The binder covers a surface of the DUF5615 domain-containing protein that runs from a helical patch rich in leucine and alanine, across a strand bearing arginines, to the end of the target chain.

Target sequence: MKFLLDMNLTPDWLRVFTAAGWDAIHWSTIGDHRATDEVIMKWARDNAYVIVTHDLDFSALLAATRAVGPSVIQVRTQNVLPDALRVVLINAIEQFRRELEEGALISIDPQRARARILPFD

The starting design is an 86-residue minibinder that meets this surface mainly through its second and third helices.

Starting sequence: QRRRLLRKFERFQRLHRQRRNRRGRRRVLEFFTDFFYDFMDAWEEYRRHRRRGDEDFDYENYLSEEEFREMSREFRELLRELIREQ

Co-folded model of the target and the binder:
């Protein structure tokens, strides 16, 4: 799987993903820093990336468009720095690997991770 | 569950209608995010019991299938408006 980190997450996450054996990029290295969420989502879908985000707009886009992809991991914790979240995020990715490969929204709250299969009904 | 979902949806519609700027848009998105998971959980639970023919499940405490589908359509329409404002 390939991961795309949006502008709301530190590029320091890249080392975490690489150490876990995953390809990852940060949007700041490949795209317009002012790109809309729609542009980022289309790019991720066209290039087979899973989006990792703290932004609320990606889940709204998936719901509004009934998109089958890209898969999105939405982090809903207050602290999204690697030291605080990396174990939770890695565990959620492994737990929902099949769902992420097929098209899903993964929500990570302080209490739990949940998966919703795309498209939304 | 039914009364809670209806009240939250009415509040979502109200917040959407009252938005005037980026702050209002953000408030709508924050409320949507919190409510969306409750709505999807309720919808999935209702459908699971309905498909299994579970006669003991309290269907009247949930929206009807038609109400869930209509609410979902209205969610999408309102969300599309927010997305266009970005």
């Amino acid at each position: 799987m390939k991961f795309l980190l949006d502008m709301n997450l530190t590029p320091d996450w890249l080392r975490v993903f690489t150490a876990a054996g995953w390809d990852a990029i940060h949007w700041s290295t490949i795209g317009d820093h002012r790109a809309t969420d729609e542009v980022i989502m289309k790019w991720a879908r066209d290039n087979a990336y899973v989006i990792v985000t703290h932004d609320l707009d990606f889940s709204a886009l998936l719901a509004a468009t009934r998109a089958v992809g890209p898969s999105v991991i939405q982090v809903r914790t207050q602290n999204v720095l690697p030291d605080a979240l990396r174990v939770v995020l890695i565990n959620a990715i492994e737990q929902f690997r099949r769902e992420l490969e097929e098209g899903a929204l993964i929500s990570i709250d302080p209490q739990r991770a949940r998966a919703r299969i795309l498209p939304f009904d | 569950q039914r009364r809670r979902l209806l009240r939250k949806f009415e509040r979502f519609q109200r917040l959407h209608r009252q938005r005037r700027n980026r702050r209002g848009r953000r408030r709508v998105l924050e409320f949507f995010t919190d409510f969306f998971y409750d709505f999807m959980d309720a919808w999935e639970e209702y459908r699971r019991h309905r498909r299994r023919g579970d006669e003991d499940f309290d269907y009247e405490n949930y929206l009807s299938e038609e109400e869930f589908r209509e609410m979902s359509r209205e969610f999408r329409e309102l969300l599309r408006e927010l997305i266009r404002e970005q």

Every structure here is computed rather than measured, as is every verdict on whether a substitution strengthens, weakens or maintains binding. Each mutant is made from the running best, initially the starting design, and compared with it. Substitutions always refer to the binder.

What does Q86S do in the loop that ends the binder? It is predicted to leave binding about the same. The glutamine forms a hydrogen bond with target D37, whereas serine finds no lasting partner, and binder I83 also loses touch with target E38. These contacts appear dispensable here. The starting design remains the running best.

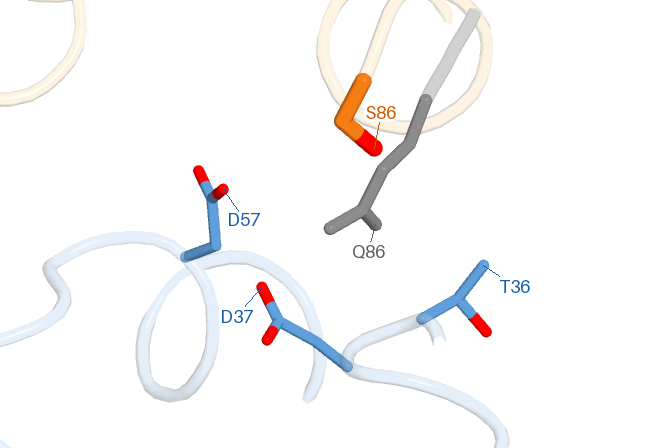
Q86S near target T36, D37 and D57, with the old side chain gray, the new one orange and target residues blue. Each close-up shows one of several predicted models, with close polar atoms joined by dashes; a bond that most other predictions lack is treated as absent in the text.

How does the third helix respond to the positive charge of I83R? This mutant is expected to be a weaker binder and is set aside. Isoleucine rests against target E38 and L61, but with arginine the model cannot place the binder reliably. A long, charged side chain may be a poor neighbor for the target's leucine, though there are no dependable new contacts to confirm this.

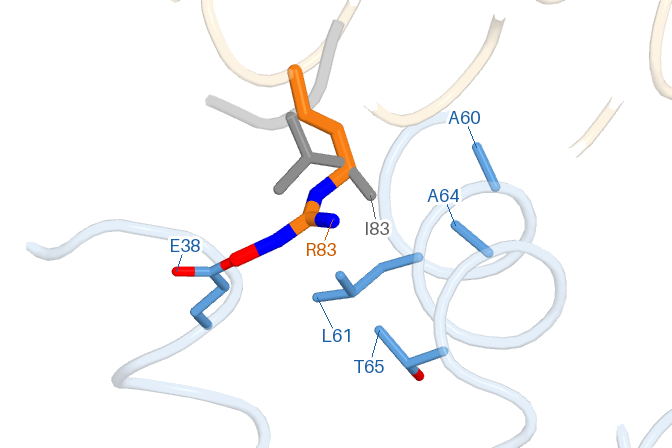
I83R with target E38, A60, L61, A64 and T65.

And if the same position takes leucine, in I83L? Predicted binding is essentially unchanged, so isoleucine stays. Leucine keeps the contact with target L61 and trades target E38 for A60, while binder F36 loses its contact with target A63. Taken with the arginine result, this suggests that hydrophobic character matters more at position 83 than the exact branching.

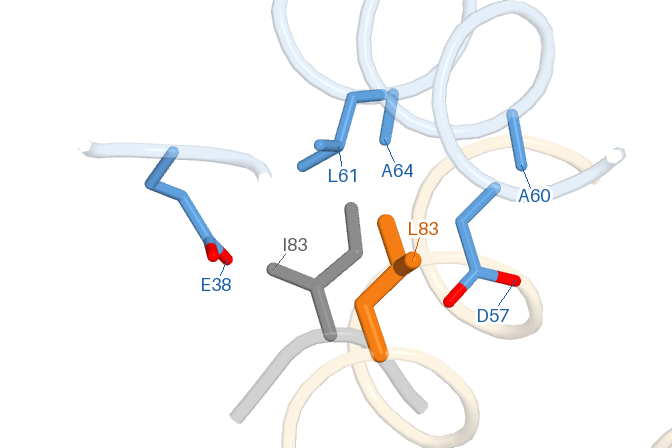
I83L among target E38, D57, A60, L61 and A64.

What follows when T33F puts an aromatic ring on the second helix? The mutant is predicted to bind far more tightly and becomes the running best. Threonine touches target L56 and R76; phenylalanine lies across target L56, S59 and A60. Its broad nonpolar face probably covers this helical patch more fully. The gain comes despite the loss of the salt bridge from binder D34 to target R76, and of contacts from binder F32 and I83 to target A60 and E38, respectively.

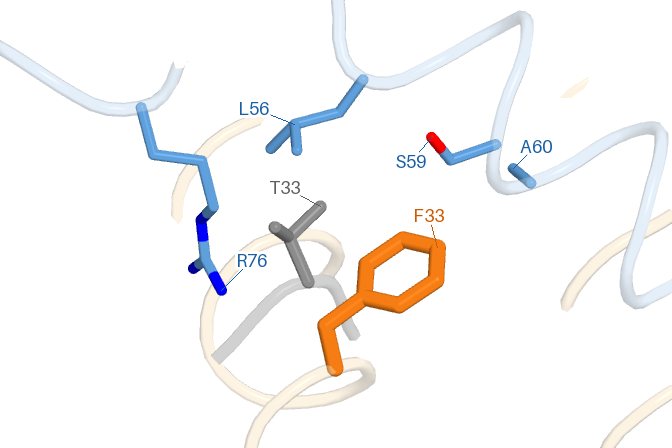
T33F beside target L56, S59, A60 and R76.

One turn along the helix, what comes of exchanging a ring for a small acid with Y37D? The substitution is expected to help, and it is carried forward. Tyrosine makes a hydrogen bond to target S107 and leans on target R116. Aspartate instead forms salt bridges with target R76 and R116, plus a backbone hydrogen bond to the latter. Binder M40 also gains contact with target R116, and binder D41 pairs with target R114. Negative charge seems well suited to this cluster of arginines.

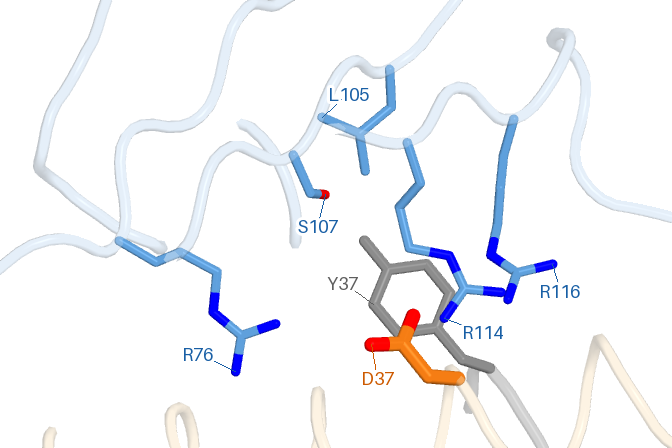
Y37D with target R76, L105, S107, R114 and R116.

How does aspartate fare at position 33, as F33D? It is predicted to diminish binding, so phenylalanine is retained. The acid still touches target L56 and makes a salt bridge with target R76, but it gives up the ring's contacts with target S59 and A60. Like threonine, it probably covers too little of the patch, and the new charge pair apparently cannot compensate.

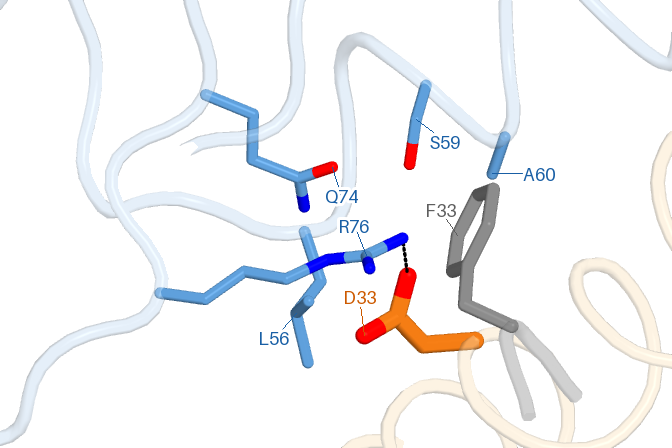
F33D alongside target L56, S59, A60, Q74 and R76.

What happens when E44R reverses a charge farther along the second helix? The mutant is predicted to bind more weakly and is dropped. Glutamate forms a salt bridge with target R116, while arginine holds no stable contact with the target. New contacts appear elsewhere, including binder M40 against target F120, but losing an acid beside the target's arginine likely costs more than they return.

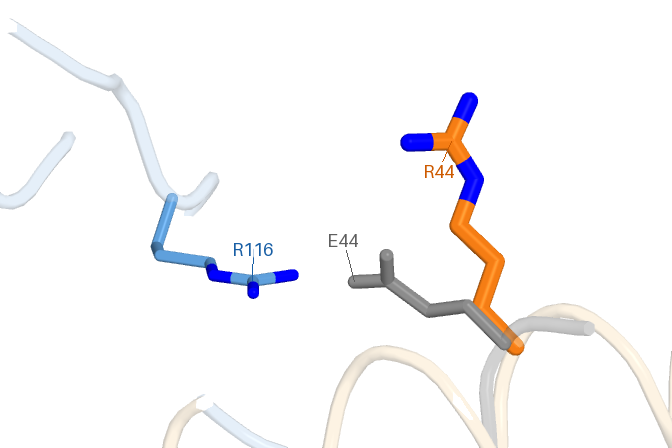
E44R and target R116.

What is the effect of F68K, which swaps a ring for a flexible, basic side chain on the third helix? It is predicted to boost binding and joins T33F and Y37D in the running best. Phenylalanine has no consistent target partner. Lysine reaches D121, the target's last residue, making both a salt bridge and a hydrogen bond to its backbone, and binder W43 engages that residue too. Securing this acidic chain end plausibly outweighs the losses, which include the bridge from binder D37 to target R76.

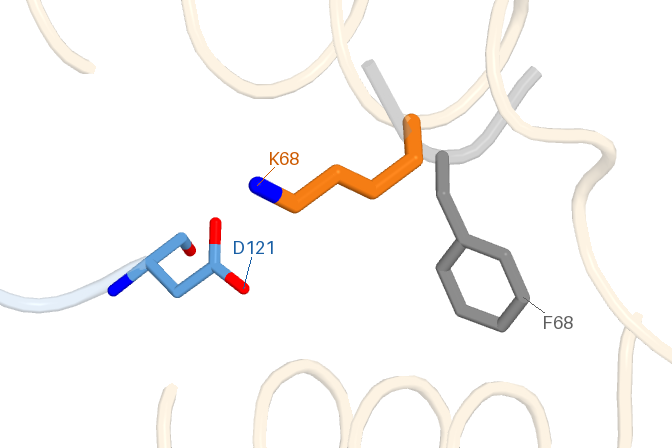
F68K and target D121.

Back on the second helix, what does the polar amide of L29Q bring? This mutant is expected to be a much weaker binder, and leucine stays. Leucine sits against target L56; glutamine leaves that contact and hydrogen-bonds to target D57. Meanwhile, binder R25 loses its salt bridge with target D57, and binder F33 loses touch with target A60. A hydrogen bond seems a poor replacement for the nonpolar fit between the leucines.

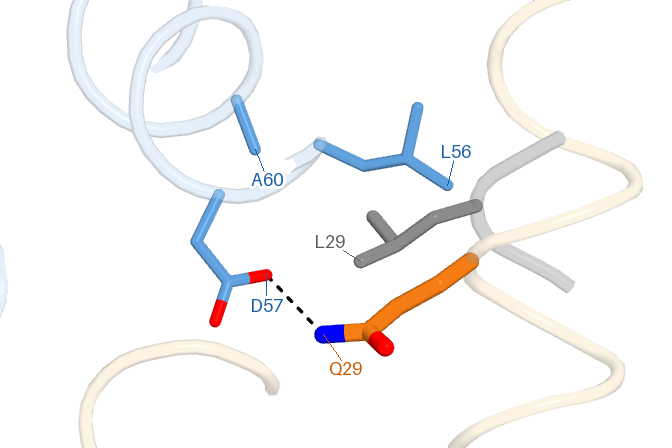
L29Q near target L56, D57 and A60.

Suppose F36G removes a side chain from the middle of that helix: what then? The substitution is expected to hurt greatly and is not kept. Phenylalanine contacts both A63 and F120 of the target, and the glycine mutant yields no trustworthy bound structure. Losing that hydrophobic link is a likely cause, although glycine's flexibility could also destabilize the helix.

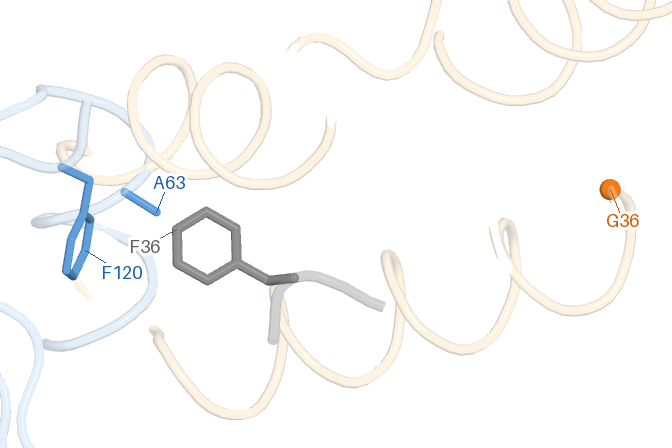
F36G laid onto the earlier design's pose, with target A63 and F120.

What about a charged side chain at position 29, in L29E? The mutant is predicted to bind far more weakly, leaving the running best unchanged. Glutamate keeps leucine's contact with target L56 but brings negative charge close to target D57. Binder E30 loses target L56, and binder F33 again loses target A60. Repulsion may contribute, but since neutral glutamine also fares badly, the simpler inference is that this position needs a nonpolar side chain.

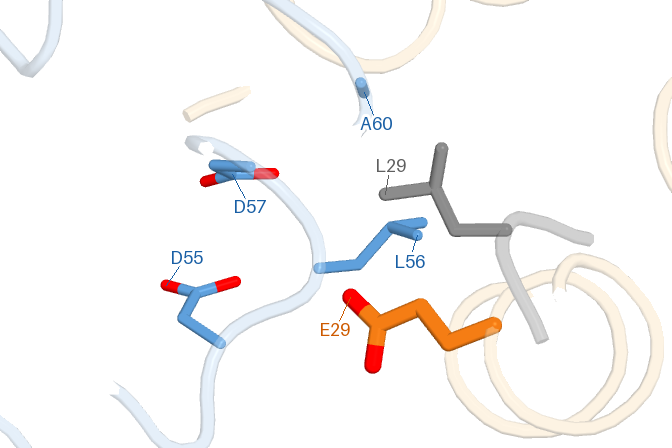
L29E with target D55, L56, D57 and A60.

How does K68Y, offering a ring with a hydroxyl group, compare with lysine? It is expected to be a weaker binder, so lysine remains. Tyrosine makes no persistent target contact in place of lysine's bonds to target D121, and binder W43 no longer nestles against that residue. The bridge from binder D37 to target R76 returns, apparently without making up the difference.

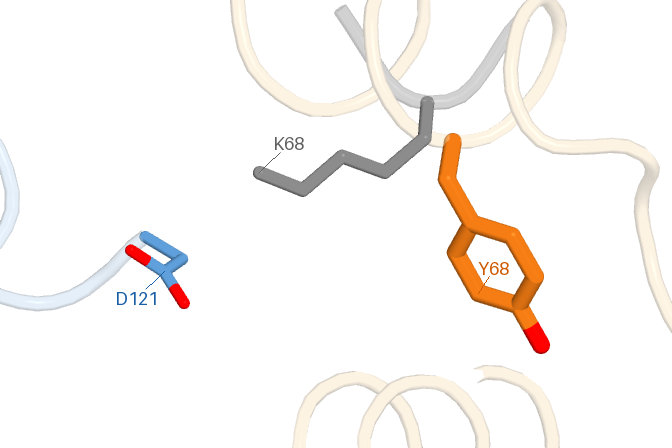
K68Y shown with target D121.

What does the charge reversal R76E do on the binder's third helix? It is expected to make little difference and is not adopted. The binder's arginine touches target A63, A64 and R66, despite sharing the last one's positive charge. Glutamate keeps the contact with target A64 and forms a salt bridge with target R66. However, binder K68 loses its bridge to target D121 and now sits near target R66, so the gains and losses may cancel.

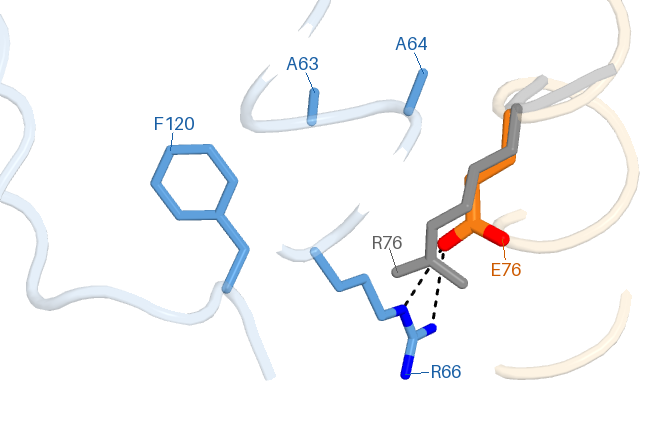
Binder substitution R76E with target A63, A64, R66 and F120.

What happens when E30P introduces proline into the second helix? It is predicted to diminish binding sharply, and glutamate is kept. Glutamate lies against target L56, whereas the proline mutant has no reliably modelled position on the target. Proline lacks the backbone amide hydrogen that a helix uses for bonding, so it may distort the segment carrying binder L29 and F33.

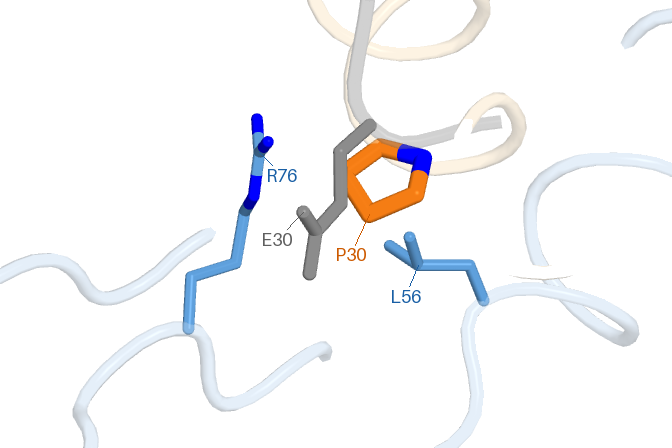
E30P superimposed on the earlier design's pose, with target L56 and R76.

How does the same helix take M40R, which exchanges one long side chain for another? The substitution is expected to hurt considerably and is discarded. Methionine rests on target R116, while arginine only grazes target R116, I117, P119, F120 and D121. Binder D37 loses its backbone hydrogen bond to target R116, and binder D41 its bridge to target R114. An added positive charge probably unsettles the network around these target arginines.

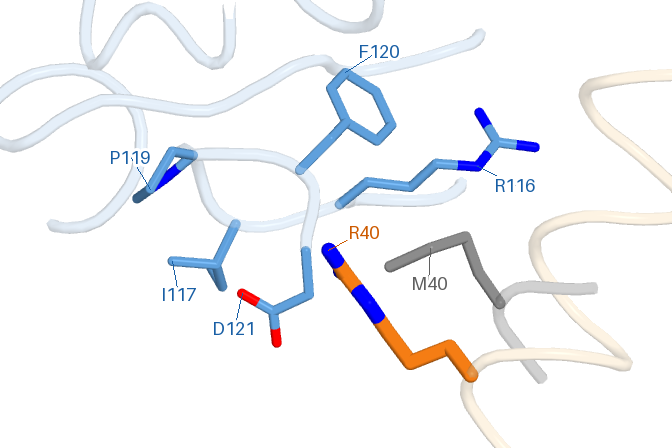
M40R amid target R116, I117, P119, F120 and D121.

What does a small polar residue do at position 68, in K68S? The mutant is predicted to bind more weakly, and lysine again stays. Serine finds no regular partner, so lysine's bonds to target D121 disappear, along with those of binder W43. Phenylalanine, tyrosine and serine all trail lysine, which points to its combination of reach and positive charge as the useful feature.

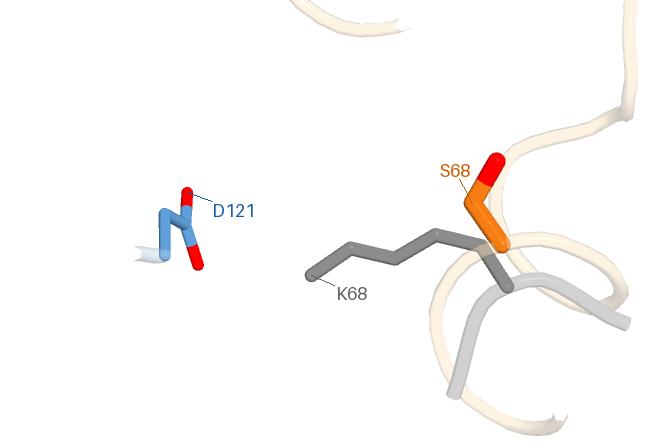
K68S pictured with target D121.

What results from shortening a side chain on the third helix with L79A? This mutant is expected to be a far weaker binder and is passed over. Leucine contacts target A63 and A64, and alanine contacts target A60 and A64. Against such small residues, the binder probably has to supply the bulk that fills the interface. The effect also spreads: binder W43 lets go of target D121, and binder K68 loses its salt bridge there.

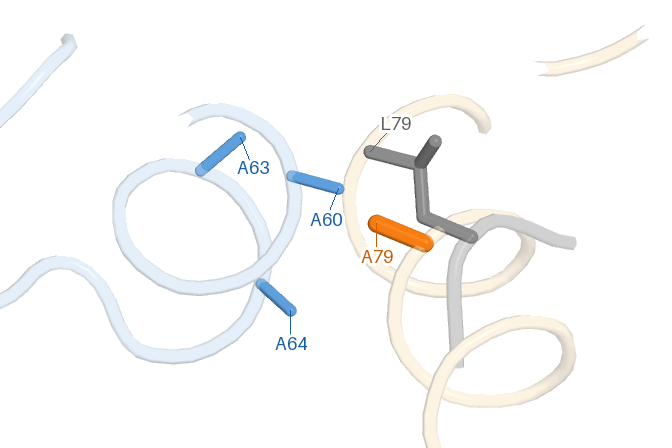
L79A facing target A60, A63 and A64.

What if D41E keeps a charge on the second helix but lengthens the side chain by one carbon? It is predicted to diminish binding, so aspartate is retained. Aspartate bridges to both R114 and R116 of the target, while glutamate pairs only with R114. Binder D37 gains a bridge to that same arginine, yet the shorter acid at position 41 appears better placed to serve both.

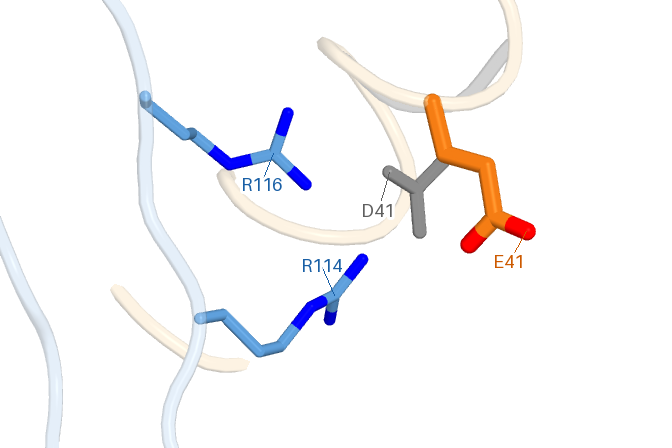
D41E with target R114 and R116.

The best design overall carries T33F, Y37D and F68K. It is predicted to bind far more tightly than the starting design, and its interface is modelled with confidence.

Final sequence: QRRRLLRKFERFQRLHRQRRNRRGRRRVLEFFFDFFDDFMDAWEEYRRHRRRGDEDFDYENYLSEEEKREMSREFRELLRELIREQ

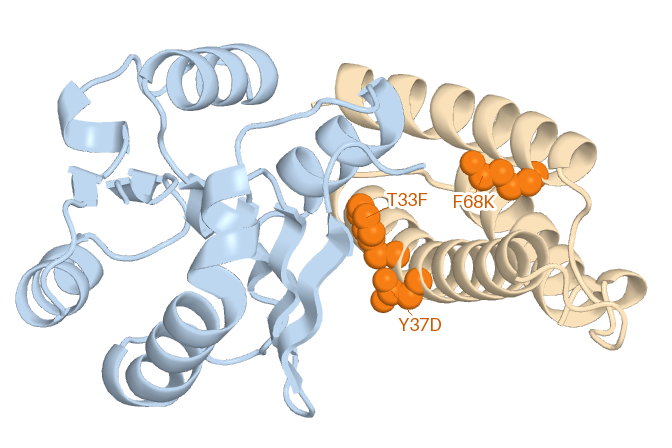
The whole final complex, with the target pale blue, the binder pale orange and side chains that differ from the start as orange spheres.

The predictions favor a binder that covers the target's helical patch with substantial nonpolar side chains. On the second helix, that means L29 against target L56, F33 across target L56, S59 and A60, and F36 against target A63 and F120. On the third, it means L79 over the target's alanines, and isoleucine or leucine at position 83 beside target L61.

Beyond that patch, they favor complementary charges with suitable reach. Binder D37, D41 and E44 pair with target R116, with the short D41 also reaching target R114 and the uncharged binder M40 lying alongside. Binder K68 holds the target's terminal D121. Binder positions 76 and 86 tolerate the substitutions tried there.

The changes to avoid, by the same predictions, are polar or undersized residues at the hydrophobic positions, arginine facing target R116, and glycine or proline within the contact stretch of the second helix. A new hydrogen bond or salt bridge is best weighed against the packing and neighboring contacts it displaces.